# Mutating a minibinder against a CPR2 hydrolase

The target is a putative hydrolase from Bacteria division CPR2.

Target sequence: MKFAVATKAVILNPKGEVLILVKSNKDEINPKTADIPGGRLKFSEKIEDCLKREIEEETSIKEINIIAPSKTWSLIKDDMHLVGITFAVTTNTYEVKTSFEHESFSWLSPEEILESNLSDWIKEEVRAALKIASQN

Starting minibinder: QELVMSAAEQFRLIVDYFREFSERNGGARYREAFIEMVEELAEEFGDGDNQAEINAMADDFYRFYAQ

Structure prediction before any mutation:
Amino acid sequence: MKFAVATKAVILNPKGEVLILVKSNKDEINPKTADIPGGRLKFSEKIEDCLKREIEEETSIKEINIIAPSKTWSLIKDDMHLVGITFAVTTNTYEVKTSFEHESFSWLSPEEILESNLSDWIKEEVRAALKIASQN
Amino acid sequence: QELVMSAAEQFRLIVDYFREFSERNGGARYREAFIEMVEELAEEFGDGDNQAEINAMADDFYRFYAQ
């Protein structure tokens, strides 16, 4: 069993909308999967550096404000136990350029997300991040 | 490339980060949320040879907020 740590971000823009990505890869359990930015720690990488790096790589957003961790999670995929921290994050921009790994993005209000047919894990991440952001 | 670590090392990394974050950010603001997250995560790691070590780390984290 391999073990890894990951970071993910619920990114809020100045209108309070959340950045939702759509993966171009369809070999995951939930095809056409909505996603949020994130990825695994590299050797010797600090958690917040990983978060900033993954956000920039996947969205081109360079300037963020980290509010706080909002949710932890774990999963087993193949022979890997992946554990992660999702962060509530703000940005001052609406401009997004996705990497090759994602085919599209949307800024969606929390109401749009919670009333949608997006995956339950996305809704849970958004609820947790909003709770943290309200305490800021 | 990727860090190869045990389950206990994963848990320690995360708990140490939450403690460090709390120390930087006024200590108590997210206390209830962080305790809940640590509790849920400890249960998810829950049933291996490492359980006693994980429980000890979680208990140390809770005592951090008690001080």

Every structure and binding outcome here comes from computation, not from experiment.

## 1. Positions 18 and 21

Mutating phenylalanine 18 and phenylalanine 21 to tyrosine lowered predicted affinity relative to the starting design. Both first-helix rings stayed against the target's Pro69, and their new hydroxyls hydrogen bonded to its Thr72 and Ile67 backbone, respectively. Burying a hydroxyl means stripping away its water, a cost these bonds may not have repaid.

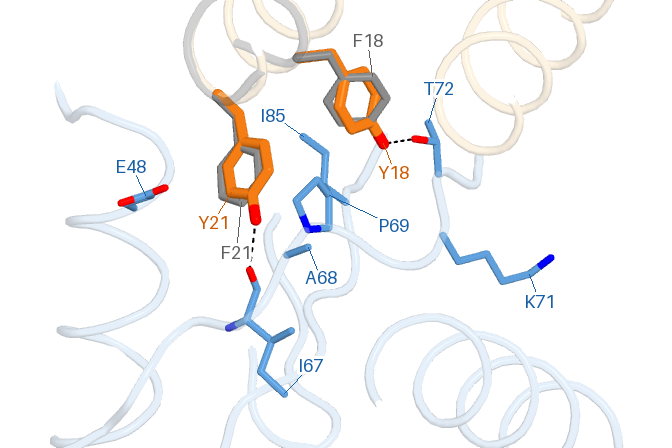
Phenylalanines 18 and 21 to tyrosine near the target's Pro69 and Thr72, with old side chains gray, new ones orange and target residues blue. The close-ups each come from a single predicted structure, whose polar contacts are dashed; the text goes by what most predictions agree on, which may be fewer bonds.

## 2. Positions 14 and 45

With isoleucine 14 changed to valine and phenylalanine 45 to leucine, predicted binding improved greatly, and this became the working design. Val14, in the first helix, kept the target's Ile85 but let go of Val83. Leu45, in the second, kept Val83 but left His81. Smaller hydrophobic side chains may have relieved crowding, though lost contacts alone don't explain the gain.

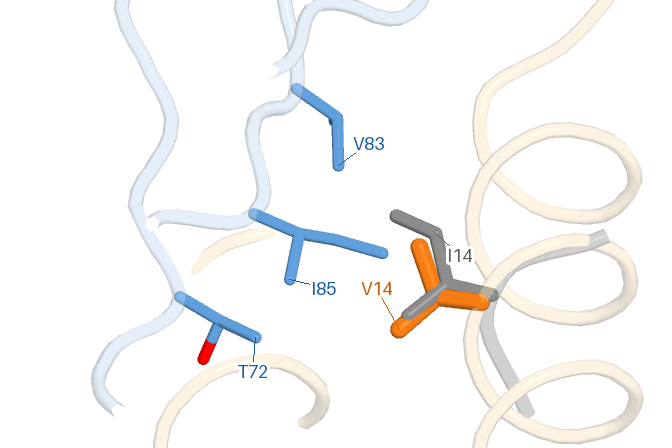
Isoleucine 14 to valine, with the target's Thr72, Val83 and Ile85.

## 3. Positions 7 and 45

Alanine 7 to leucine and leucine 45 to tyrosine made predicted affinity much lower. Leu7 pressed on the target's Phe3, which alanine had only grazed, and Tyr45 regained its His81. Meanwhile, the binder's Gln10 lost the target's Val5, suggesting that the added bulk disturbed the fit.

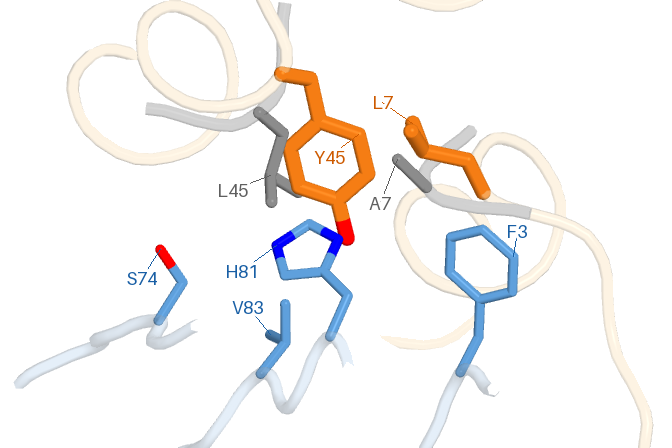
Alanine 7 to leucine and leucine 45 to tyrosine, near the target's Phe3, His81 and Val83.

## 4. Positions 10 and 17

The mutant carrying glutamine 10 to glutamate and tyrosine 17 to tryptophan underperformed badly in silico. Both first-helix residues kept their packing but lost a hydrogen bond: Glu10 to the target's His81 backbone, Trp17 to its Glu48. Glutamate cannot donate as glutamine does, and it put a charge among hydrophobic residues. Either mutation could have been responsible.

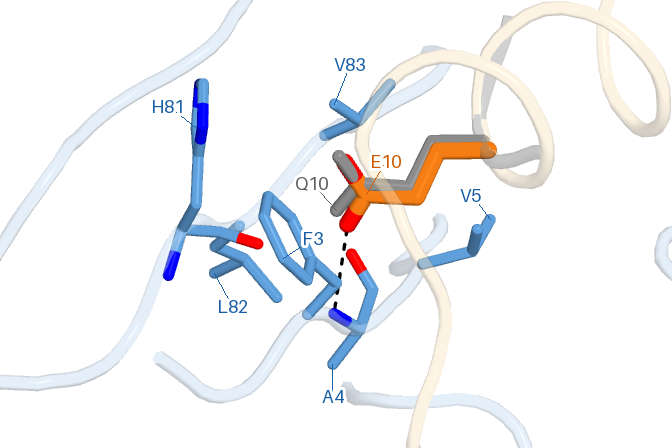
Glutamine 10 to glutamate, beside the target's Phe3, Ala4, Val5 and His81.

## 5. Positions 6, 10 and 51

Serine 6 to threonine, glutamine 10 to alanine and glutamine 51 to arginine left predicted binding essentially unchanged, so none was kept. Ala10 lost glutamine's hydrogen bonds and touched only the target's Val83. Perhaps in compensation, the binder's N-terminal loop gained backbone hydrogen bonds with the target's Leu41 and Phe43. Position 6 remained peripheral, and 51 stayed off the interface.

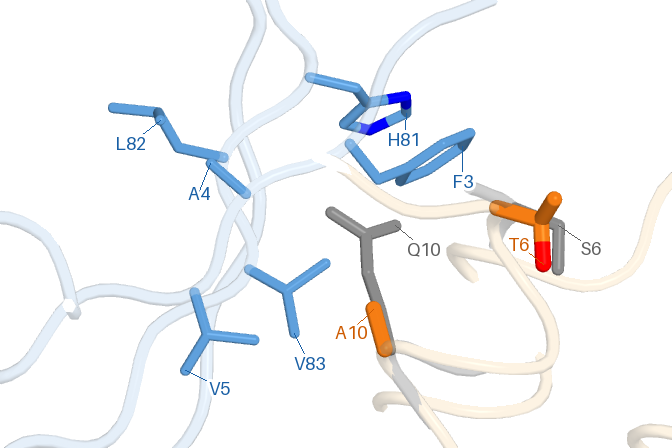
Glutamine 10 to alanine and serine 6 to threonine, with the target's Phe3, Val5 and Val83.

## 6. Positions 17 and 34

Predicted affinity decreased sharply with tyrosine 17 to leucine and phenylalanine 34 to tyrosine. Leu17 retained hydrophobic contacts but lost both packing and hydrogen bonding with the target's Glu48, while Tyr34 still rested on its Pro69. Both replacements of Tyr17 had now broken that bond, hinting that the hydroxyl mattered, although neither was tested alone.

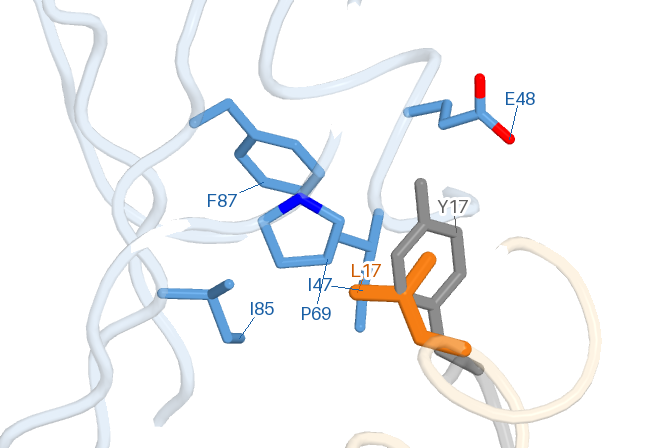
Tyrosine 17 to leucine, among the target's Ile47, Glu48, Pro69 and Phe87.

## 7. Positions 1, 2 and 10

Glutamine 1 to serine, glutamate 2 to aspartate and glutamine 10 to alanine produced no clear change in predicted affinity and were set aside. Asp2 formed a salt bridge with the target's Arg40, and the binder's loop bonded backbone to backbone with the target's Phe3, Leu41 and Phe43. Again, these gains may have offset the contacts lost at position 10.

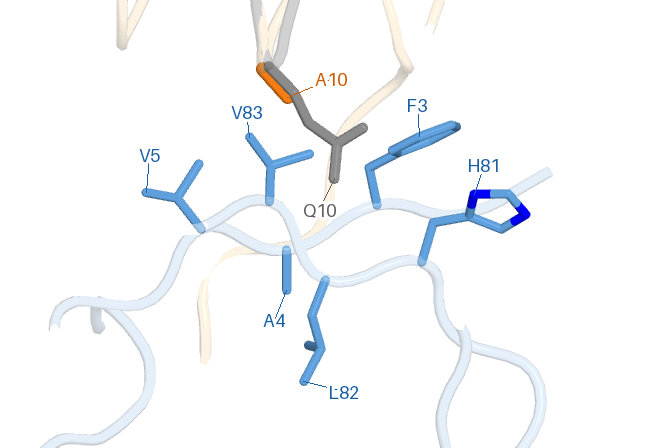
Glutamine 10 to alanine, near the target's Ala4, His81 and Val83.

## 8. Positions 10, 14 and 51

Combining glutamine 10 to arginine, valine 14 to isoleucine and glutamine 51 to arginine reduced predicted binding. Arg10 hydrogen bonded to the target's His81 but lost glutamine's bond to its Ala4 backbone. Ile14 regained the target's Val83, and Arg51 stayed clear. Either the charge at 10 or renewed crowding at 14 could account for the decline.

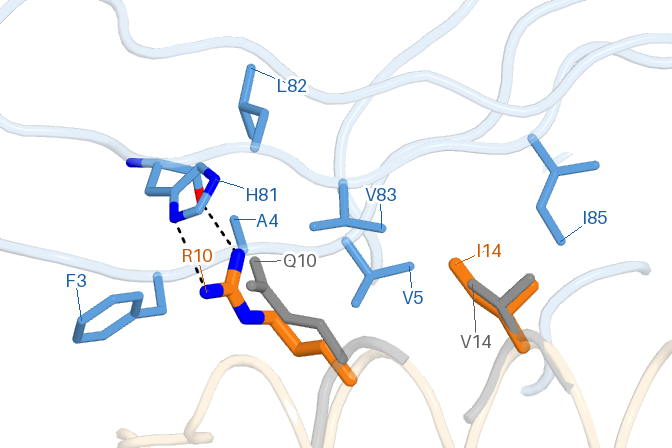
Glutamine 10 to arginine and valine 14 to isoleucine, with the target's His81, Val83 and Ile85.

## 9. Positions 2, 3 and 10

A mutant with glutamate 2 to glycine, leucine 3 to tyrosine and glutamine 10 to arginine underperformed in silico. Gly2 lost a faint contact, and Tyr3 kept the target's Phe43 but not Lys42. Arg10 again lacked the bond to the target's Ala4. Since alanine was tolerated without that bond, charge among hydrophobic neighbors seemed a likelier problem.

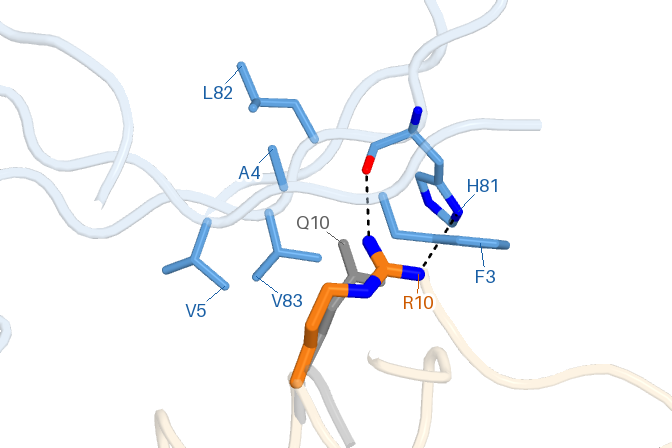
Glutamine 10 to arginine, beside the target's Phe3, Ala4, Val5 and Val83.

## 10. Positions 4, 6 and 10

Predicted affinity increased with valine 4 to isoleucine, serine 6 to threonine and glutamine 10 to tyrosine, making this the working design. Tyr10 traded glutamine's bonds for hydrogen bonds to the backbone of the target's Trp73 and Gly84, while lying against Val83. An uncharged ring with a polar tip plausibly suited these strands.

Ile4 and Thr6, previously peripheral, both settled on the target's Lys2, with Ile4 also covering Phe3 and Ala4. The loop gained backbone bonds to the target's Leu41 and Phe43 as well, so no single mutation could claim the credit.

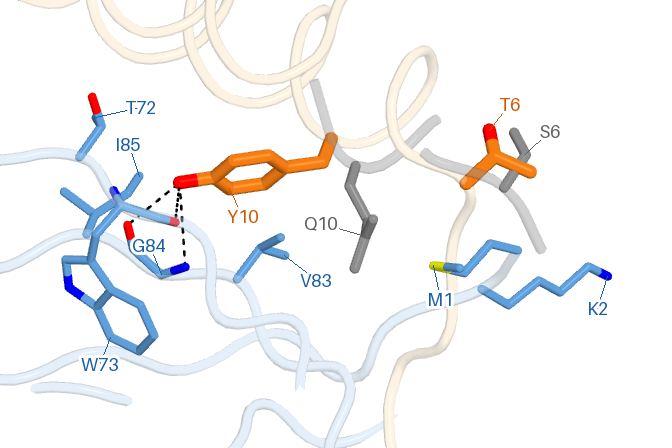
Glutamine 10 to tyrosine and serine 6 to threonine, with the target's Lys2, Trp73 and Gly84.

## 11. Positions 3 and 29

Leucine 3 to glutamate and arginine 29 to leucine greatly reduced predicted binding. Glu3 lost leucine's packing on the target's Val5 and Leu41, along with the Leu41 backbone bond, and neighboring loop contacts loosened. In the second helix, Leu29 could not replace arginine's hydrogen bond to the target's Gln135 backbone.

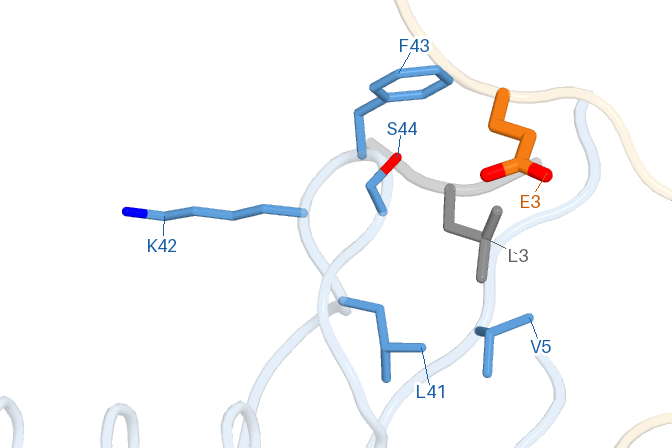
Leucine 3 to glutamate, near the target's Val5, Leu41 and Phe43.

## 12. Positions 2 and 3

After glutamate 2 to aspartate and leucine 3 to lysine, predicted affinity was about the same, and the working design stood. Asp2 preserved the salt bridge that Glu2 now made with the target's Arg40. Lys3 lost the target's Val5 but kept Leu41, Phe43 and the backbone bond, its long carbon chain probably standing in for leucine.

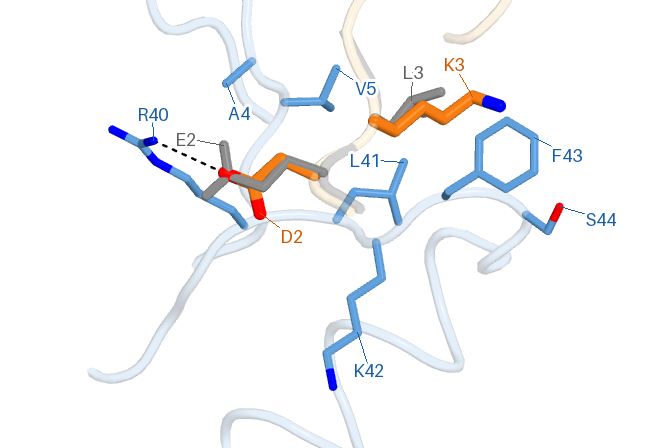
Glutamate 2 to aspartate and leucine 3 to lysine, with the target's Arg40, Leu41 and Phe43.

## 13. Positions 1, 2 and 29

Glutamine 1 to serine, glutamate 2 to aspartate and arginine 29 to lysine performed on a par with the working design in silico and were not adopted. Ser1 kept the backbone bond to the target's Phe43, and Asp2 held its Arg40. Lys29 exchanged the bond to the target's Gln135 for contact with Asn136, suggesting that bond was dispensable.

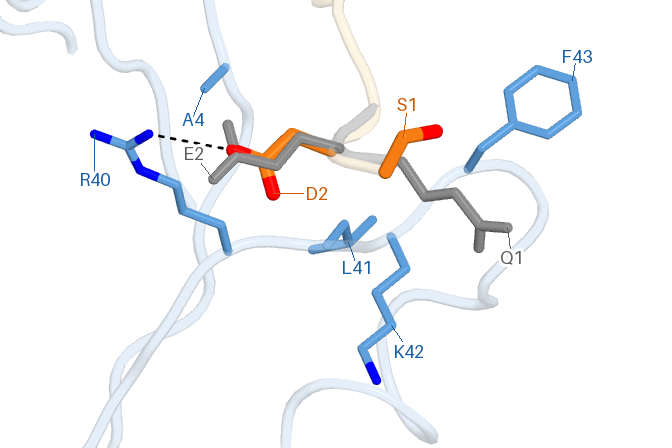
Glutamine 1 to serine and glutamate 2 to aspartate, by the target's Arg40 and Phe43.

## 14. Positions 2, 33 and 44

Predicted affinity was far lower with glutamate 2 to arginine, alanine 33 to serine and glutamate 44 to methionine. Arg2 left the target's Arg40 for Phe43, probably repelled by the like charge, and the loop's bonds to the target's Leu41 and Phe43 broke. In the second helix, Ser33 gained a hydrogen bond to the target's Gln135, while Met44 swapped one to Ser74 for packing on Trp73 and Ser74.

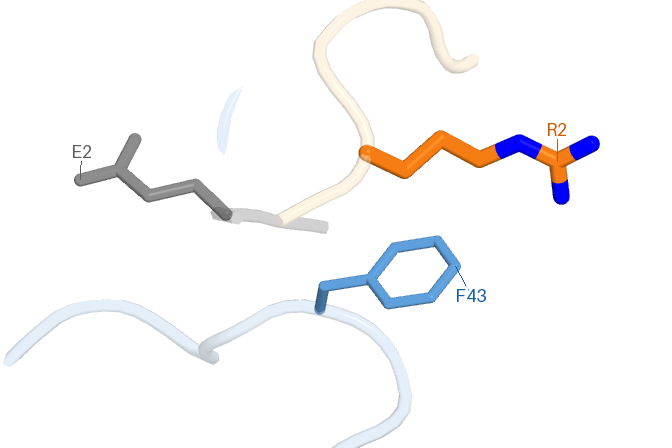
Glutamate 2 to arginine near the target's Phe43, with the old binder laid onto the new pose.

## 15. Positions 29 and 33

Arginine 29 to lysine with alanine 33 to serine made no real difference to predicted binding, and neither was retained. Lys29 again moved to the target's Asn136, while Ser33 hydrogen bonded to Gln135, which alanine had only brushed. Serine was therefore an unlikely cause of the previous mutant's decline.

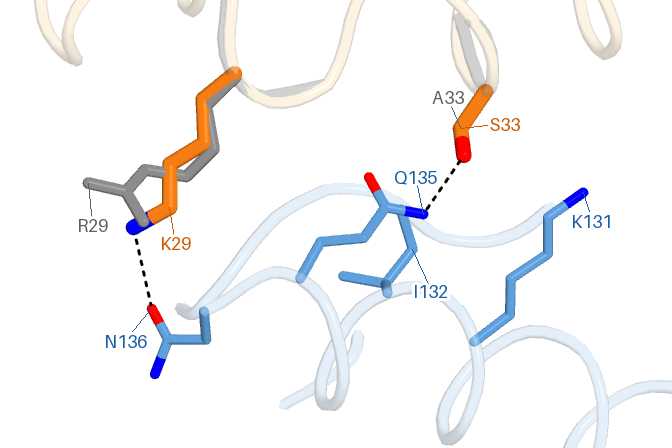
Arginine 29 to lysine and alanine 33 to serine, beside the target's Gln135 and Asn136.

## 16. Positions 2, 14 and 24

Glutamate 2 to proline, valine 14 to phenylalanine and arginine 24 to aspartate decreased predicted affinity steeply. Salt bridges to the target's Arg40 and Glu48 vanished at positions 2 and 24, respectively, and the loop's bonds to the target's Leu41 and Phe43 broke again. Phe14 reached the target's Val5, Ile47 and Val83, but may have been too bulky.

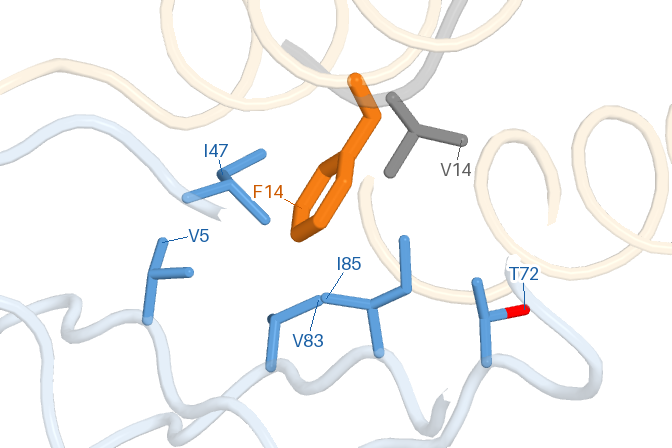
Valine 14 to phenylalanine, among the target's Val5, Ile47, Val83 and Ile85.

## 17. Positions 3 and 37

Pairing leucine 3 to lysine with methionine 37 to glutamine gave much lower predicted affinity. Gln37, in the second helix, kept the target's Ser70 and Lys71 and added hydrogen bonds to Thr72, but Lys3 came off the target. Because Lys3 was tolerated in mutant 12, suspicion fell on the polar replacement for methionine, or on the combination.

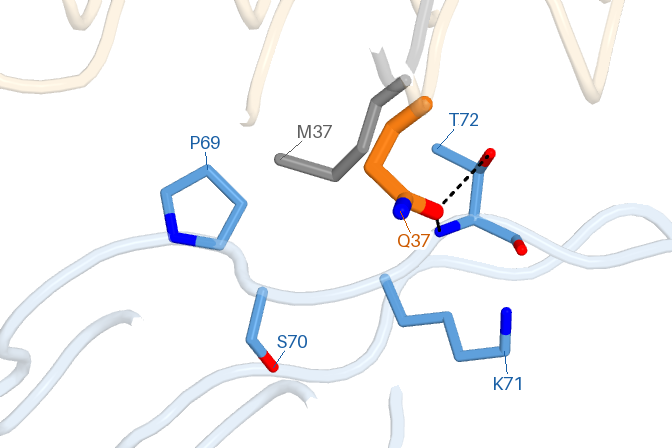
Methionine 37 to glutamine, with the target's Ser70, Lys71 and Thr72.

## 18. Positions 29 and 34

With arginine 29 to leucine and phenylalanine 34 to lysine, predicted binding was greatly reduced. Neither new residue held on to the target, so the bond to its Gln135 and the ring contact with its Pro69 both disappeared. Since Lys29 had managed without that bond, losing the ring or the positive charge at 29 was the likelier cause.

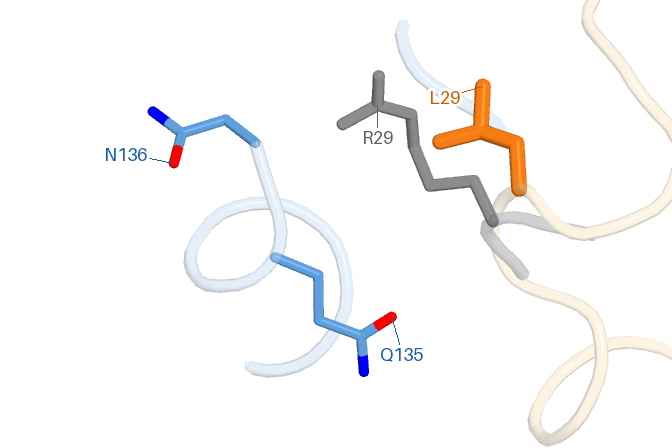
Arginine 29 to leucine, near the target's Gln135 and Asn136.

## What this target wants

Mutant 10 was the best design overall, with a confidently modelled interface and far higher predicted affinity than the start. It carried Ile4, Thr6, Tyr10, Val14 and Leu45.

Final sequence: QELIMTAAEYFRLVVDYFREFSERNGGARYREAFIEMVEELAEELGDGDNQAEINAMADDFYRFYAQ

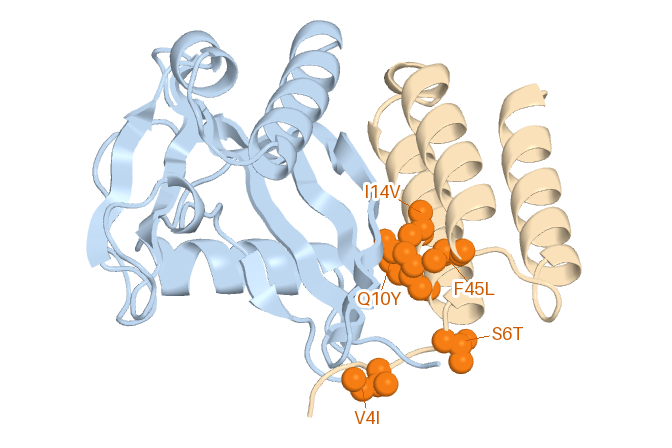
The final complex, with the target pale blue, the binder pale orange and side chains that differ from the start as orange spheres.

Although mutations always came in groups, the predictions favor a hydrophobic core on the binder: Phe18, Phe21 and Phe34 around the target's Pro69, methionine at 37, and modest aliphatic side chains at 14 and 45. Tyrosine suits binder positions 10 and 17, where hydroxyls can reach the target's strand backbone and Glu48.

At the edges, they favor an acidic residue at binder position 2 facing the target's Arg40, Arg24 facing its Glu48, and arginine or lysine at 29. The binder's N-terminal loop should stay paired with the target's backbone, with leucine at 3 and isoleucine at 4.

The predictions argue against charge at binder positions 10 and 34, an acid at 3, extra bulk at 7, 14 or 45, and making the core more polar just to add hydrogen bonds.